# Mutating a nanobody against a Vibrio owensii DUF3316 protein

A tyrosine projected from a helix of the target, the DUF3316 domain-containing protein of Vibrio owensii, offering a broad aromatic surface to a nanobody. The rest of the site mixed aliphatic, polar and charged residues along that helix and a neighbouring strand.

Target sequence: MKNLLLISTVLFSAVSYASPYTWEQRTDRVMGSVTESKQMAYEQGIKMLETYQVKDAEQLSRTFSYMGHSFFVDRKSFTISDARVRVEEHLNKEYQIKYTPVLHIKYKYRYREPGKN

Starting nanobody sequence: QVQLVESGGGLVQAGGSLRLSCAASGSIVSKYIMGWYRQAPGKQRELVAVILPNGMSVYADSVEGRSTISSDNAKNTVYLQLSSLKPEDTAVYYCNAPPSADDLFSESGGYWGQGTQVTVSS

In silico complex, binder last:
Amino acid sequence: MKNLLLISTVLFSAVSYASPYTWEQRTDRVMGSVTESKQMAYEQGIKMLETYQVKDAEQLSRTFSYMGHSFFVDRKSFTISDARVRVEEHLNKEYQIKYTPVLHIKYKYRYREPGKN
Amino acid sequence: QVQLVESGGGLVQAGGSLRLSCAASGSIVSKYIMGWYRQAPGKQRELVAVILPNGMSVYADSVEGRSTISSDNAKNTVYLQLSSLKPEDTAVYYCNAPPSADDLFSESGGYWGQGTQVTVSS
């Protein structure tokens, strides 16, 4: 019974191999916590970035927020193409200078159009 | 223990380029964070660039677009390519291999080199 269903699934999957993939690139911004110095902000930002380097493609696919074509997304295609830590300087209500790390993460993934068959 | 040796510094005219090298005595480049820092006279040490084991790179705003950090795992060496150099880039450049992100600026944590002087004339 399952072997017959797998054969049917394989035939349906073989038809799907003819569908073209489209690569998409997006950028996520990830805010850190407010810190007292640029050094602390860079330390926090790089520590946050380390959490991405240990993730495989499927874990990355569950981390990023993406919309509009989540149907037929290849979750095994996710990869980070660029990552930056920027430190934003700002004043709080007491006019003290504070620093917040902001990650800018560019990532890629592919998806295919909904099947015609 | 692991030792880091910086090289490639020197005197260069503004607008010029230099390639700094950080040679490690052990197989740490593929396993640990590697960072380039600089310290100008009378200033605090600042981050320039970091490369993570998976090749992700982080650049400080002051050098964004004018620097590239890279690694050669076979040679246990990390490079910092500096271009479009300005007099404000004059500093002693250091590399470091901090044990973790929490140690990026620790004087006693990680492995600091002796530094290489970069001087940019106007």
């Amino acid at each position: 019974m399952k072997n017959l269903l797998l054969i049917s699934t394989v035939l349906f999957s073989a038809v799907s191999y003819a569908s073209p993939y489209t690569w998409e690139q997006r950028t996520d911004r990830v805010m850190g916590s407010v810190t007292e110095s640029k050094q602390m902000a860079y330390e926090q930002g790089i520590k946050m970035l380390e959490t991405y380097q240990v993730k495989d493609a499927e874990q990355l696919s569950r981390t990023f927020s993406y919309m509009g074509h989540s149907f037929f997304v290849d979750r095994k295609s996710f990869t980070i193409s660029d990552a930056r830590v920027r430190v934003e300087e700002h004043l709080n209500k007491e006019y003290q200078i504070k620093y917040t790390p902001v990650l800018h993460i560019k990532y890629k993934y592919r998806y295919r159009e909904p099947g015609k068959n | 223990q692991v030792q880091l040796v910086e090289s490639g510094g020197g005197l260069v005219q503004a607008g010029g380029s230099l390639r700094l090298s950080c040679a490690a005595s052990g197989s740490i480049v593929s396993k640990y964070i590697m960072g380039w820092y600089r310290q100008a006279p009378g200033k605090q040490r600042e981050l320039v660039a970091v490369i993570l084991p998976n090749g992700m790179s982080v650049y400080a705003d002051s050098v964004e677009g004018r620097s590239t950090i890279s690694s050669d795992n076979a040679k246990n060496t990390v490079y910092l390519q500096l271009s479009s150099l300005k007099p404000e880039d004059t500093a002693v450049y250091y590399c470091n291999a901090p044990p973790s992100a929490d140690d990026l600026f620790s004087e006693s944590g990680g492995y600091w080199g002796q530094g290489t002087q970069v001087t940019v004339s106007s």

All structures and outcomes here were computed, and none was checked by experiment. Residues are numbered sequentially along each chain, without an antibody numbering scheme.

In the starting model, the nanobody's framework residue Leu47 lay against that tyrosine, Tyr42. CDR2 reached both helix and strand, while CDR3 covered the helix from target Gln39 to Lys47. This design served as the first running best.

## The helix face

The first mutant, Phe105Tyr in CDR3, underperformed the starting design in silico. The phenylalanine had rested against target Gln39 and Glu43. An added hydroxyl may have been hard to accommodate there, but the mutant could not be placed reliably on the target, so the cause remained uncertain.

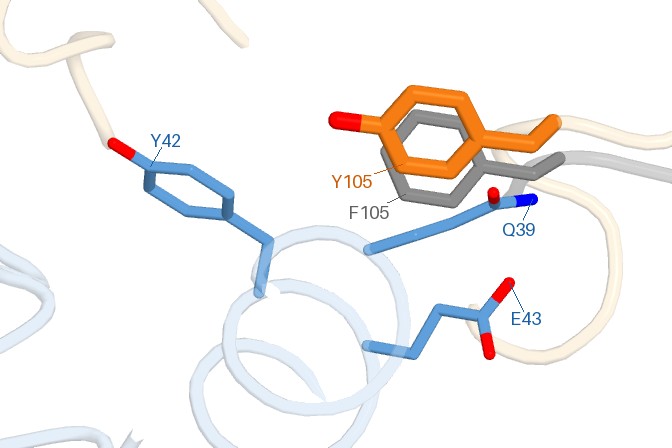
Phe105Tyr is shown with the old side chain in gray, the new one in orange, and target Gln39, Tyr42 and Glu43 in blue. In every panel, a dashed line is a polar contact in that particular model; the text goes by what most predictions agree on, which may be fewer bonds.

Leu52Asn and Tyr59Gly, made together in CDR2, were predicted to destabilize the complex greatly. The leucine had packed against target Leu49, Glu50 and Gln53, whereas the tyrosine only grazed target Arg84 and Val85. No dependable pose emerged. Either a polar amide in place of hydrophobic packing or a backbone loosened by glycine could have been responsible.

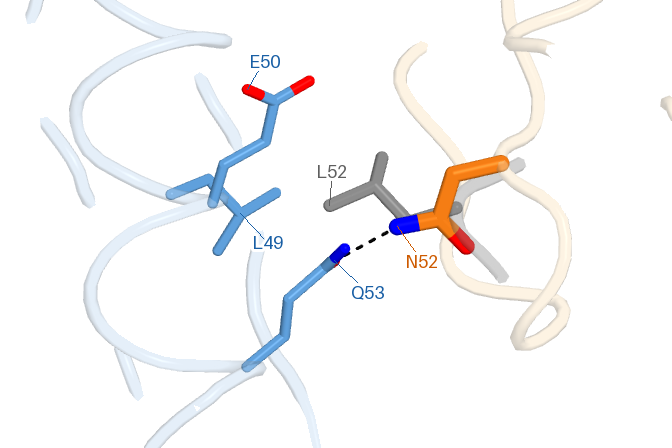
Leu52Asn is shown beside target Leu49, Glu50 and Gln53.

A mutant combining Asn54Ser and Ser57Lys in CDR2 outperformed the running best in silico, and both mutations were carried forward. Asparagine had simply leaned on target Gln53; serine kept that contact and added hydrogen bonding, including through the backbone. Position 57 only brushed target Ala83 before and after. The new bonding was thus the likelier explanation, although neither mutation was tested alone.

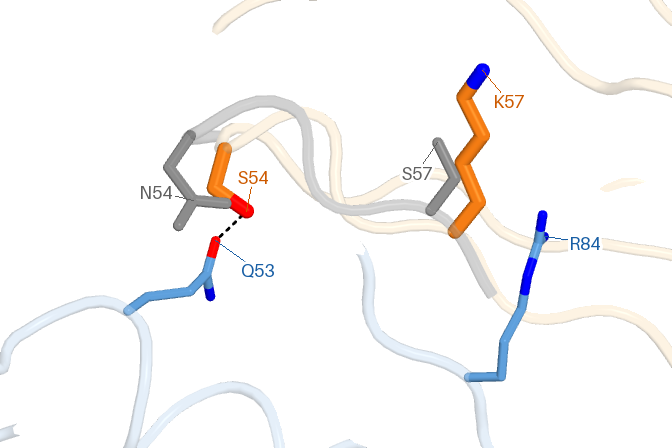
Asn54Ser and Ser57Lys appear with target Gln53 and Arg84.

Met56Thr, also in CDR2, was predicted to destabilize the complex. Methionine had spanned target Leu49 and Gln53 on the helix and Ile80 and Ala83 on the strand. Threonine offered only a hydrogen bond to Gln53, and nanobody Leu52 lost its packing on that residue. A short polar side chain apparently could not replace a long, flexible, nonpolar one.

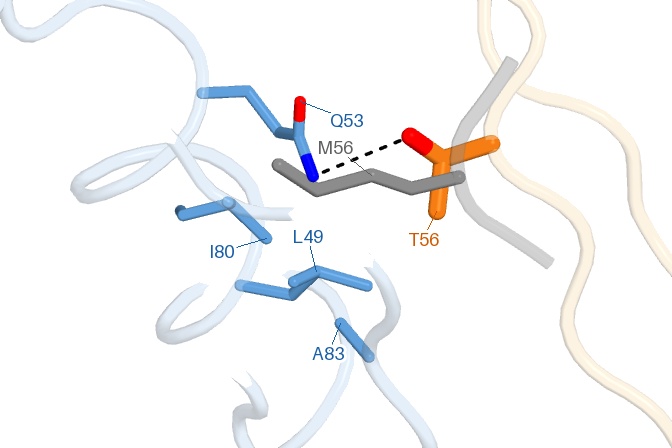
Met56Thr is drawn among target Leu49, Gln53, Ile80 and Ala83.

In CDR3, Ala101Trp underperformed by a wide margin in silico. The alanine methyl group had sat against target Ile46 and Lys47. The much larger indole probably lacked room so close to the helix, though there was no trustworthy pose to confirm a clash.

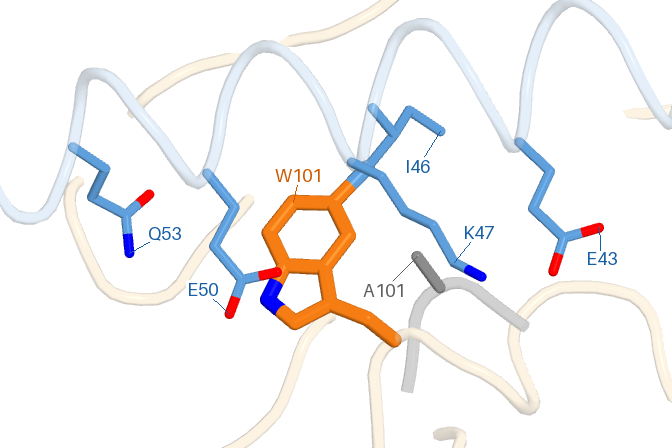
Ala101Trp is shown with target Glu43, Ile46, Lys47, Glu50 and Gln53.

## The strand edge

Val58Thr in CDR2 and Pro99Arg in CDR3 were together predicted to stabilize the complex, and both entered the running best. Valine had packed against target Ile46 and Val85. Threonine lay against target Tyr42 and Val85 and formed a hydrogen bond to the Val85 backbone, while nanobody Leu104 gained contact with Tyr42.

Threonine is close to valine in shape, but its hydroxyl can satisfy a backbone group left unpaired at the edge of a strand. Position 99 made no lasting target contact in either form, although an indirect effect on its loop could not be excluded.

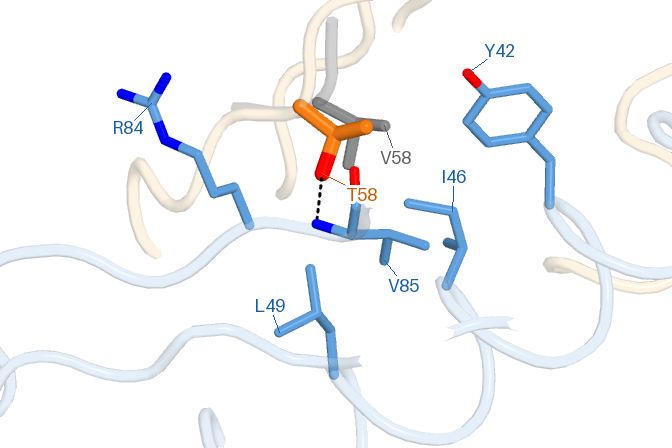
Val58Thr appears with target Tyr42, Ile46 and Val85.

The pair Thr58Val and Ala101Pro underperformed the new running best in silico. Valine touched target Tyr42, Ile46 and Val85 but could not make the backbone hydrogen bond. Proline kept the contacts with target Ile46 and Lys47 and also reached Glu50. Wider packing seemingly failed to repay the lost bond, though the pairing obscured the proline's own effect.

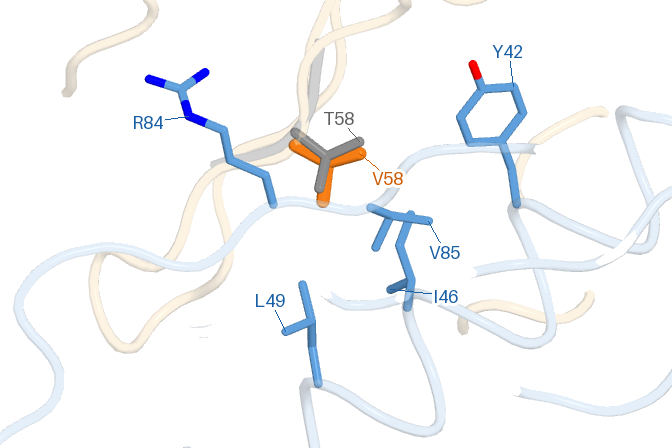
Thr58Val is drawn beside target Tyr42, Ile46 and Val85.

Lys57Ala outperformed the running best in silico and was retained. Both side chains merely skimmed target Ala83 and Arg84, so their direct contacts explained little. Nearby, however, nanobody Tyr59 now packed against Arg84. Removing a long, positively charged side chain near that arginine may have let CDR2 settle against the strand.

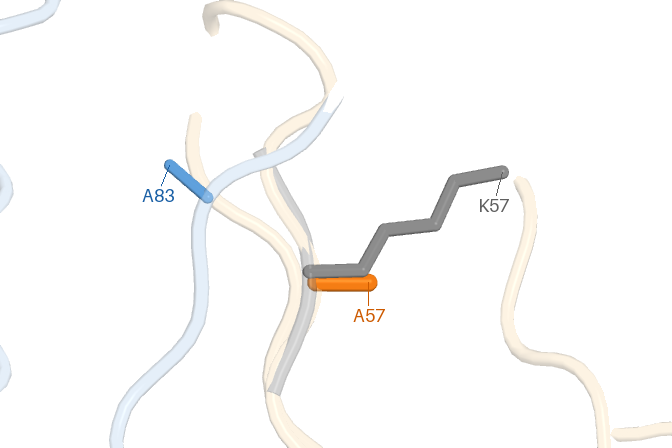
Lys57Ala is shown next to target Ala83.

Thr58Glu was predicted to destabilize the complex severely. Threonine had fitted against target Tyr42 and Val85 while bonding to the latter's backbone, and glutamate yielded no credible pose. Its longer side chain would probably have crowded the site and partly buried a charge.

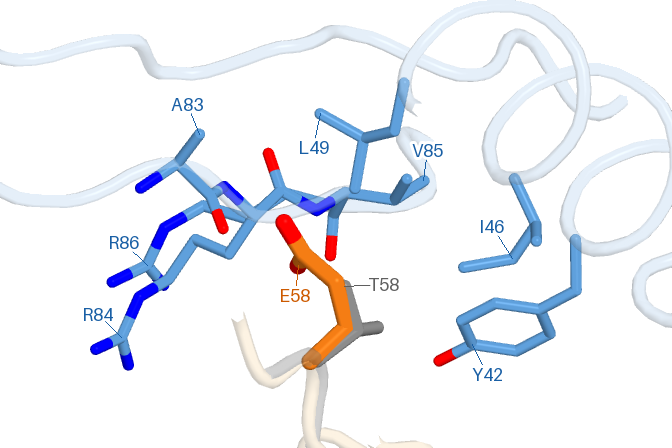
Thr58Glu is laid onto the earlier design's pose, among target Tyr42, Ile46, Arg84, Val85 and Arg86.

On its own, Thr58Val underperformed heavily in silico. Valine kept only its packing on target Val85, losing both the hydrogen bond and the contact with target Tyr42. Although nanobody Met56 gained contact with target Leu49, nanobody Leu52, Tyr59 and Leu104 no longer packed on target Ile46, Arg84 and Tyr42, respectively. This mutant isolated the exchange of a hydroxyl for a methyl group, and it suggested that the hydrogen bond helped to align the wider interface.

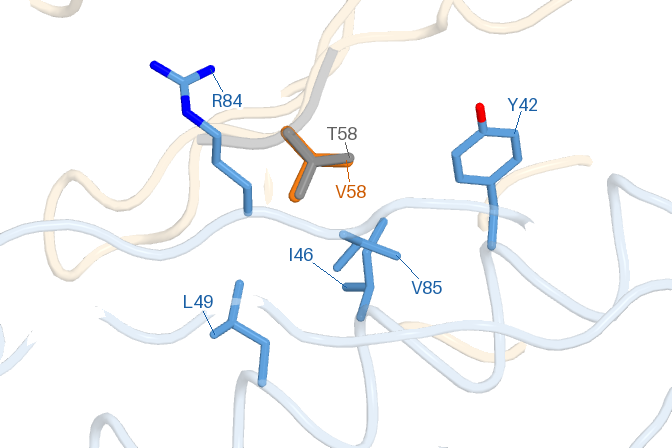
Thr58Val appears among target Tyr42, Ile46, Leu49, Arg84 and Val85.

## Between helix and strand

Combining Met56Thr with Ala101Pro was predicted to destabilize the complex greatly. In the running best, the methionine contacted target Tyr52, Gln53, Ile80 and Ala83, and the alanine met target Ile46 and Lys47. The mutant had no reliable placement. Met56Thr had already been unfavorable alone, making it a plausible contributor, but the proline's share was unknown.

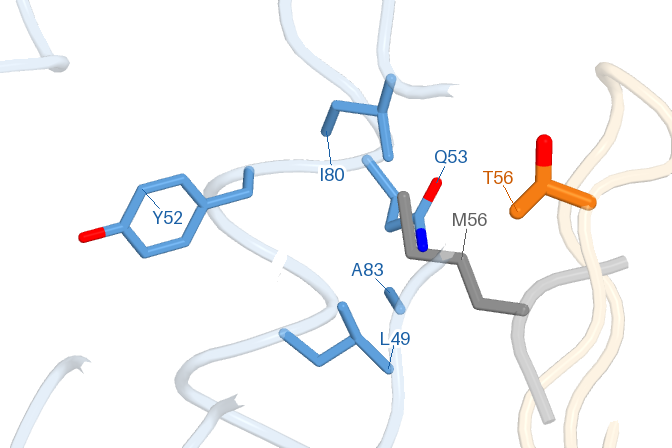
Met56Thr is shown with target Tyr52, Gln53, Ile80 and Ala83.

Thr58Val with the CDR3 mutation Gly109Tyr markedly underperformed in silico. Valine lay against target Ile46 and Val85 without the hydrogen bond, and nanobody Leu52 and Leu104 parted from target Ile46 and Tyr42, respectively. Neither glycine nor tyrosine at position 109 engaged the target consistently, so the change at position 58 could have accounted for the result.

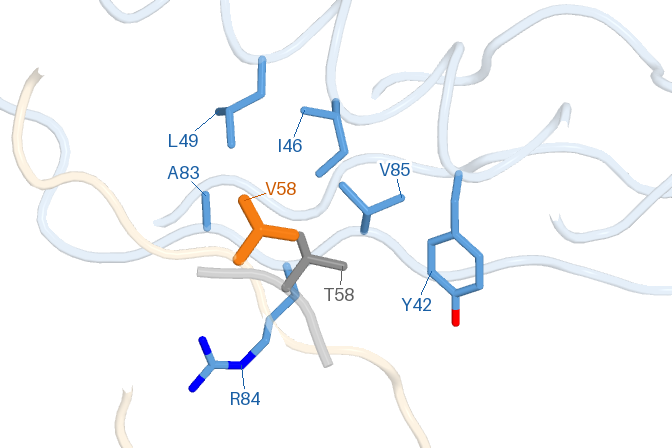
Thr58Val is drawn with target Tyr42, Ile46, Ala83 and Val85.

A large destabilization was also predicted for Thr58Val paired with Gly110Ala in CDR3. Valine again packed on target Ile46 and Val85, and position 110 had no persistent contact before or after. Nanobody Asp61 gained a backbone hydrogen bond to target Tyr42, but nanobody Leu104 left that ring and nanobody Met56 left target Tyr52. The new bond apparently did not compensate for the one lost at the strand.

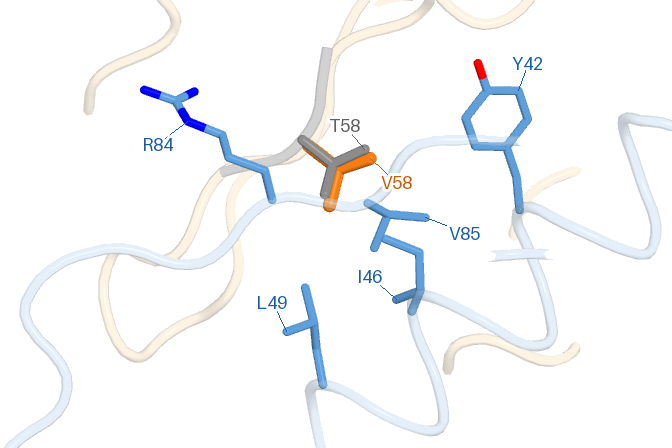
Thr58Val is shown near target Tyr42, Ile46, Arg84 and Val85.

The double mutant carrying Met56Thr and Thr58Val underperformed greatly in silico. Position 56 traded its packing across helix and strand for a hydrogen bond to target Gln53, and position 58 was left with only packing, on target Ile46 and Val85. Nanobody Leu52 also lost contact with target Ile46, Glu50 and Gln53, suggesting that these CDR2 residues supported one another.

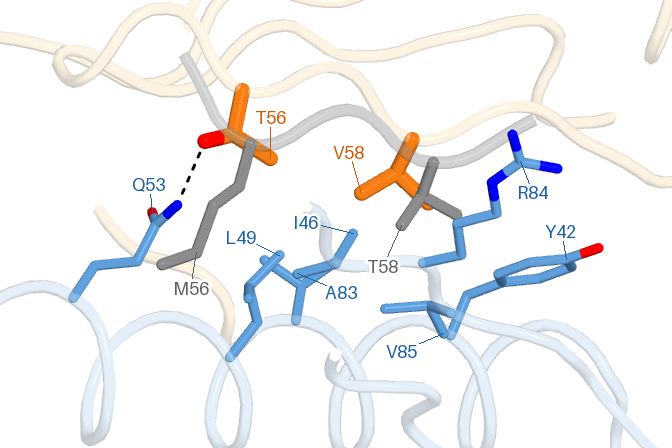
Met56Thr and Thr58Val appear with target Tyr42, Ile46, Gln53, Ala83 and Val85.

Thr58Val together with Asp103His in CDR3 was predicted to destabilize the complex strongly. Histidine just reached target Glu43, where aspartate had made no steady contact, and valine once more met target Ile46 and Val85 without a hydrogen bond. Nanobody Met56 gained target Leu49 but lost Tyr52 and Ala83, while nanobody Leu52 lost target Ile46. The outcome resembled that of Thr58Val alone and so revealed little about the histidine.

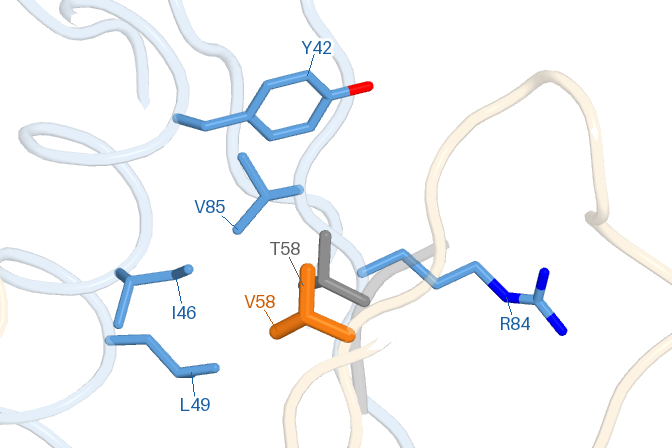
Thr58Val is drawn alongside target Tyr42, Ile46, Leu49 and Val85.

Met56Thr with Pro98Ala in CDR3 underperformed by a large margin in silico. Threonine packed against and bonded to target Gln53 but did not reach the methionine's other partners. Nanobody Ser54 lost its packing and backbone hydrogen bond with Gln53, perhaps through competition for that residue, and nanobody Leu52 lost target Ile46. Position 98 formed no stable contact either way, so any effect it had was probably indirect.

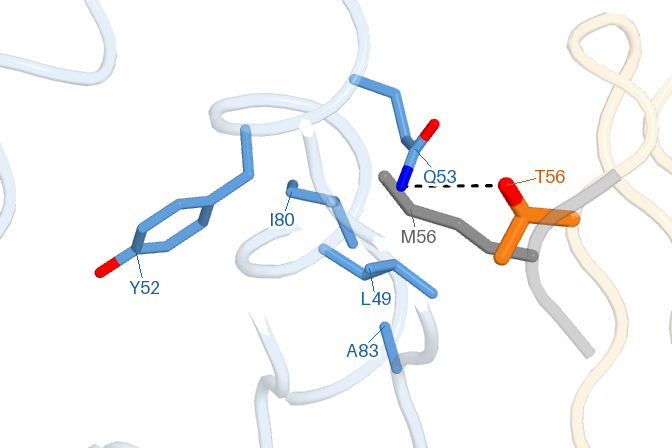
Met56Thr appears beside target Leu49, Tyr52, Gln53, Ile80 and Ala83.

Met56Thr alone, now in the current running best, was predicted to destabilize the complex severely. Methionine's packing on target Tyr52, Gln53, Ile80 and Ala83 gave way to a model with no convincing pose. The penalty was larger than in the earlier background, and it indicated that this mutation could suffice to explain the double mutants containing it.

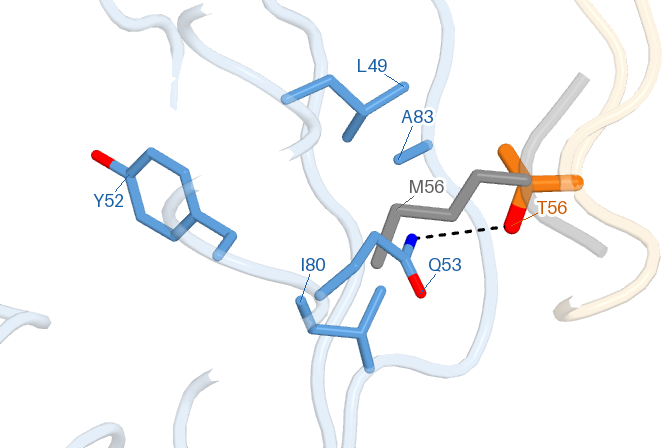
Met56Thr is shown among target Leu49, Tyr52, Gln53, Ile80 and Ala83.

## The whole interface

The best design overall was the Lys57Ala mutant, which differed from the start by Asn54Ser, Ser57Ala, Val58Thr and Pro99Arg. It far outperformed the starting nanobody in silico, and its interface was modelled with confidence.

Final nanobody sequence: QVQLVESGGGLVQAGGSLRLSCAASGSIVSKYIMGWYRQAPGKQRELVAVILPSGMATYADSVEGRSTISSDNAKNTVYLQLSSLKPEDTAVYYCNAPRSADDLFSESGGYWGQGTQVTVSS

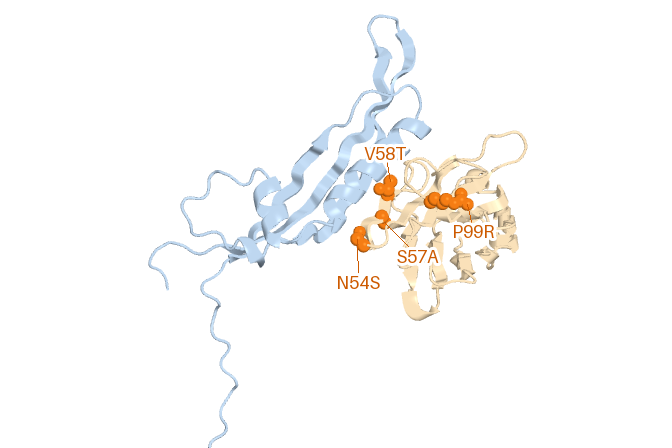
The final complex is shown with the target in pale blue, the nanobody in pale orange, and the side chains that differ from the start as orange spheres.

The predictions favored a binder whose CDR2 joined hydrophobic packing to well-placed hydrogen bonds. The clearest preferences were for a long nonpolar methionine at position 56, bridging helix and strand, and a compact threonine at position 58, bonded to the backbone of target Val85. Alanine was preferred to lysine at position 57. Serine at position 54 appeared to suit target Gln53, though its benefit was never isolated, nor was any effect of nanobody Arg99.

Along the helix, the models favored a small residue at nanobody position 101 and phenylalanine over tyrosine at 105. Nanobody Leu47, Val50, Leu52 and Leu104 supplied nonpolar cover around target Tyr42 and Ile46, and nanobody Tyr59 rested on target Arg84. Salt bridges, left untested by mutation, linked nanobody Glu64 to target Arg84 and Arg86, and nanobody Asp102 to target Lys47.

The predictions argued against shortening position 56 to threonine, removing the hydroxyl or adding a negative charge at 58, placing a bulky ring at 101, and giving up the hydrophobic side chains at 52 and 59 together.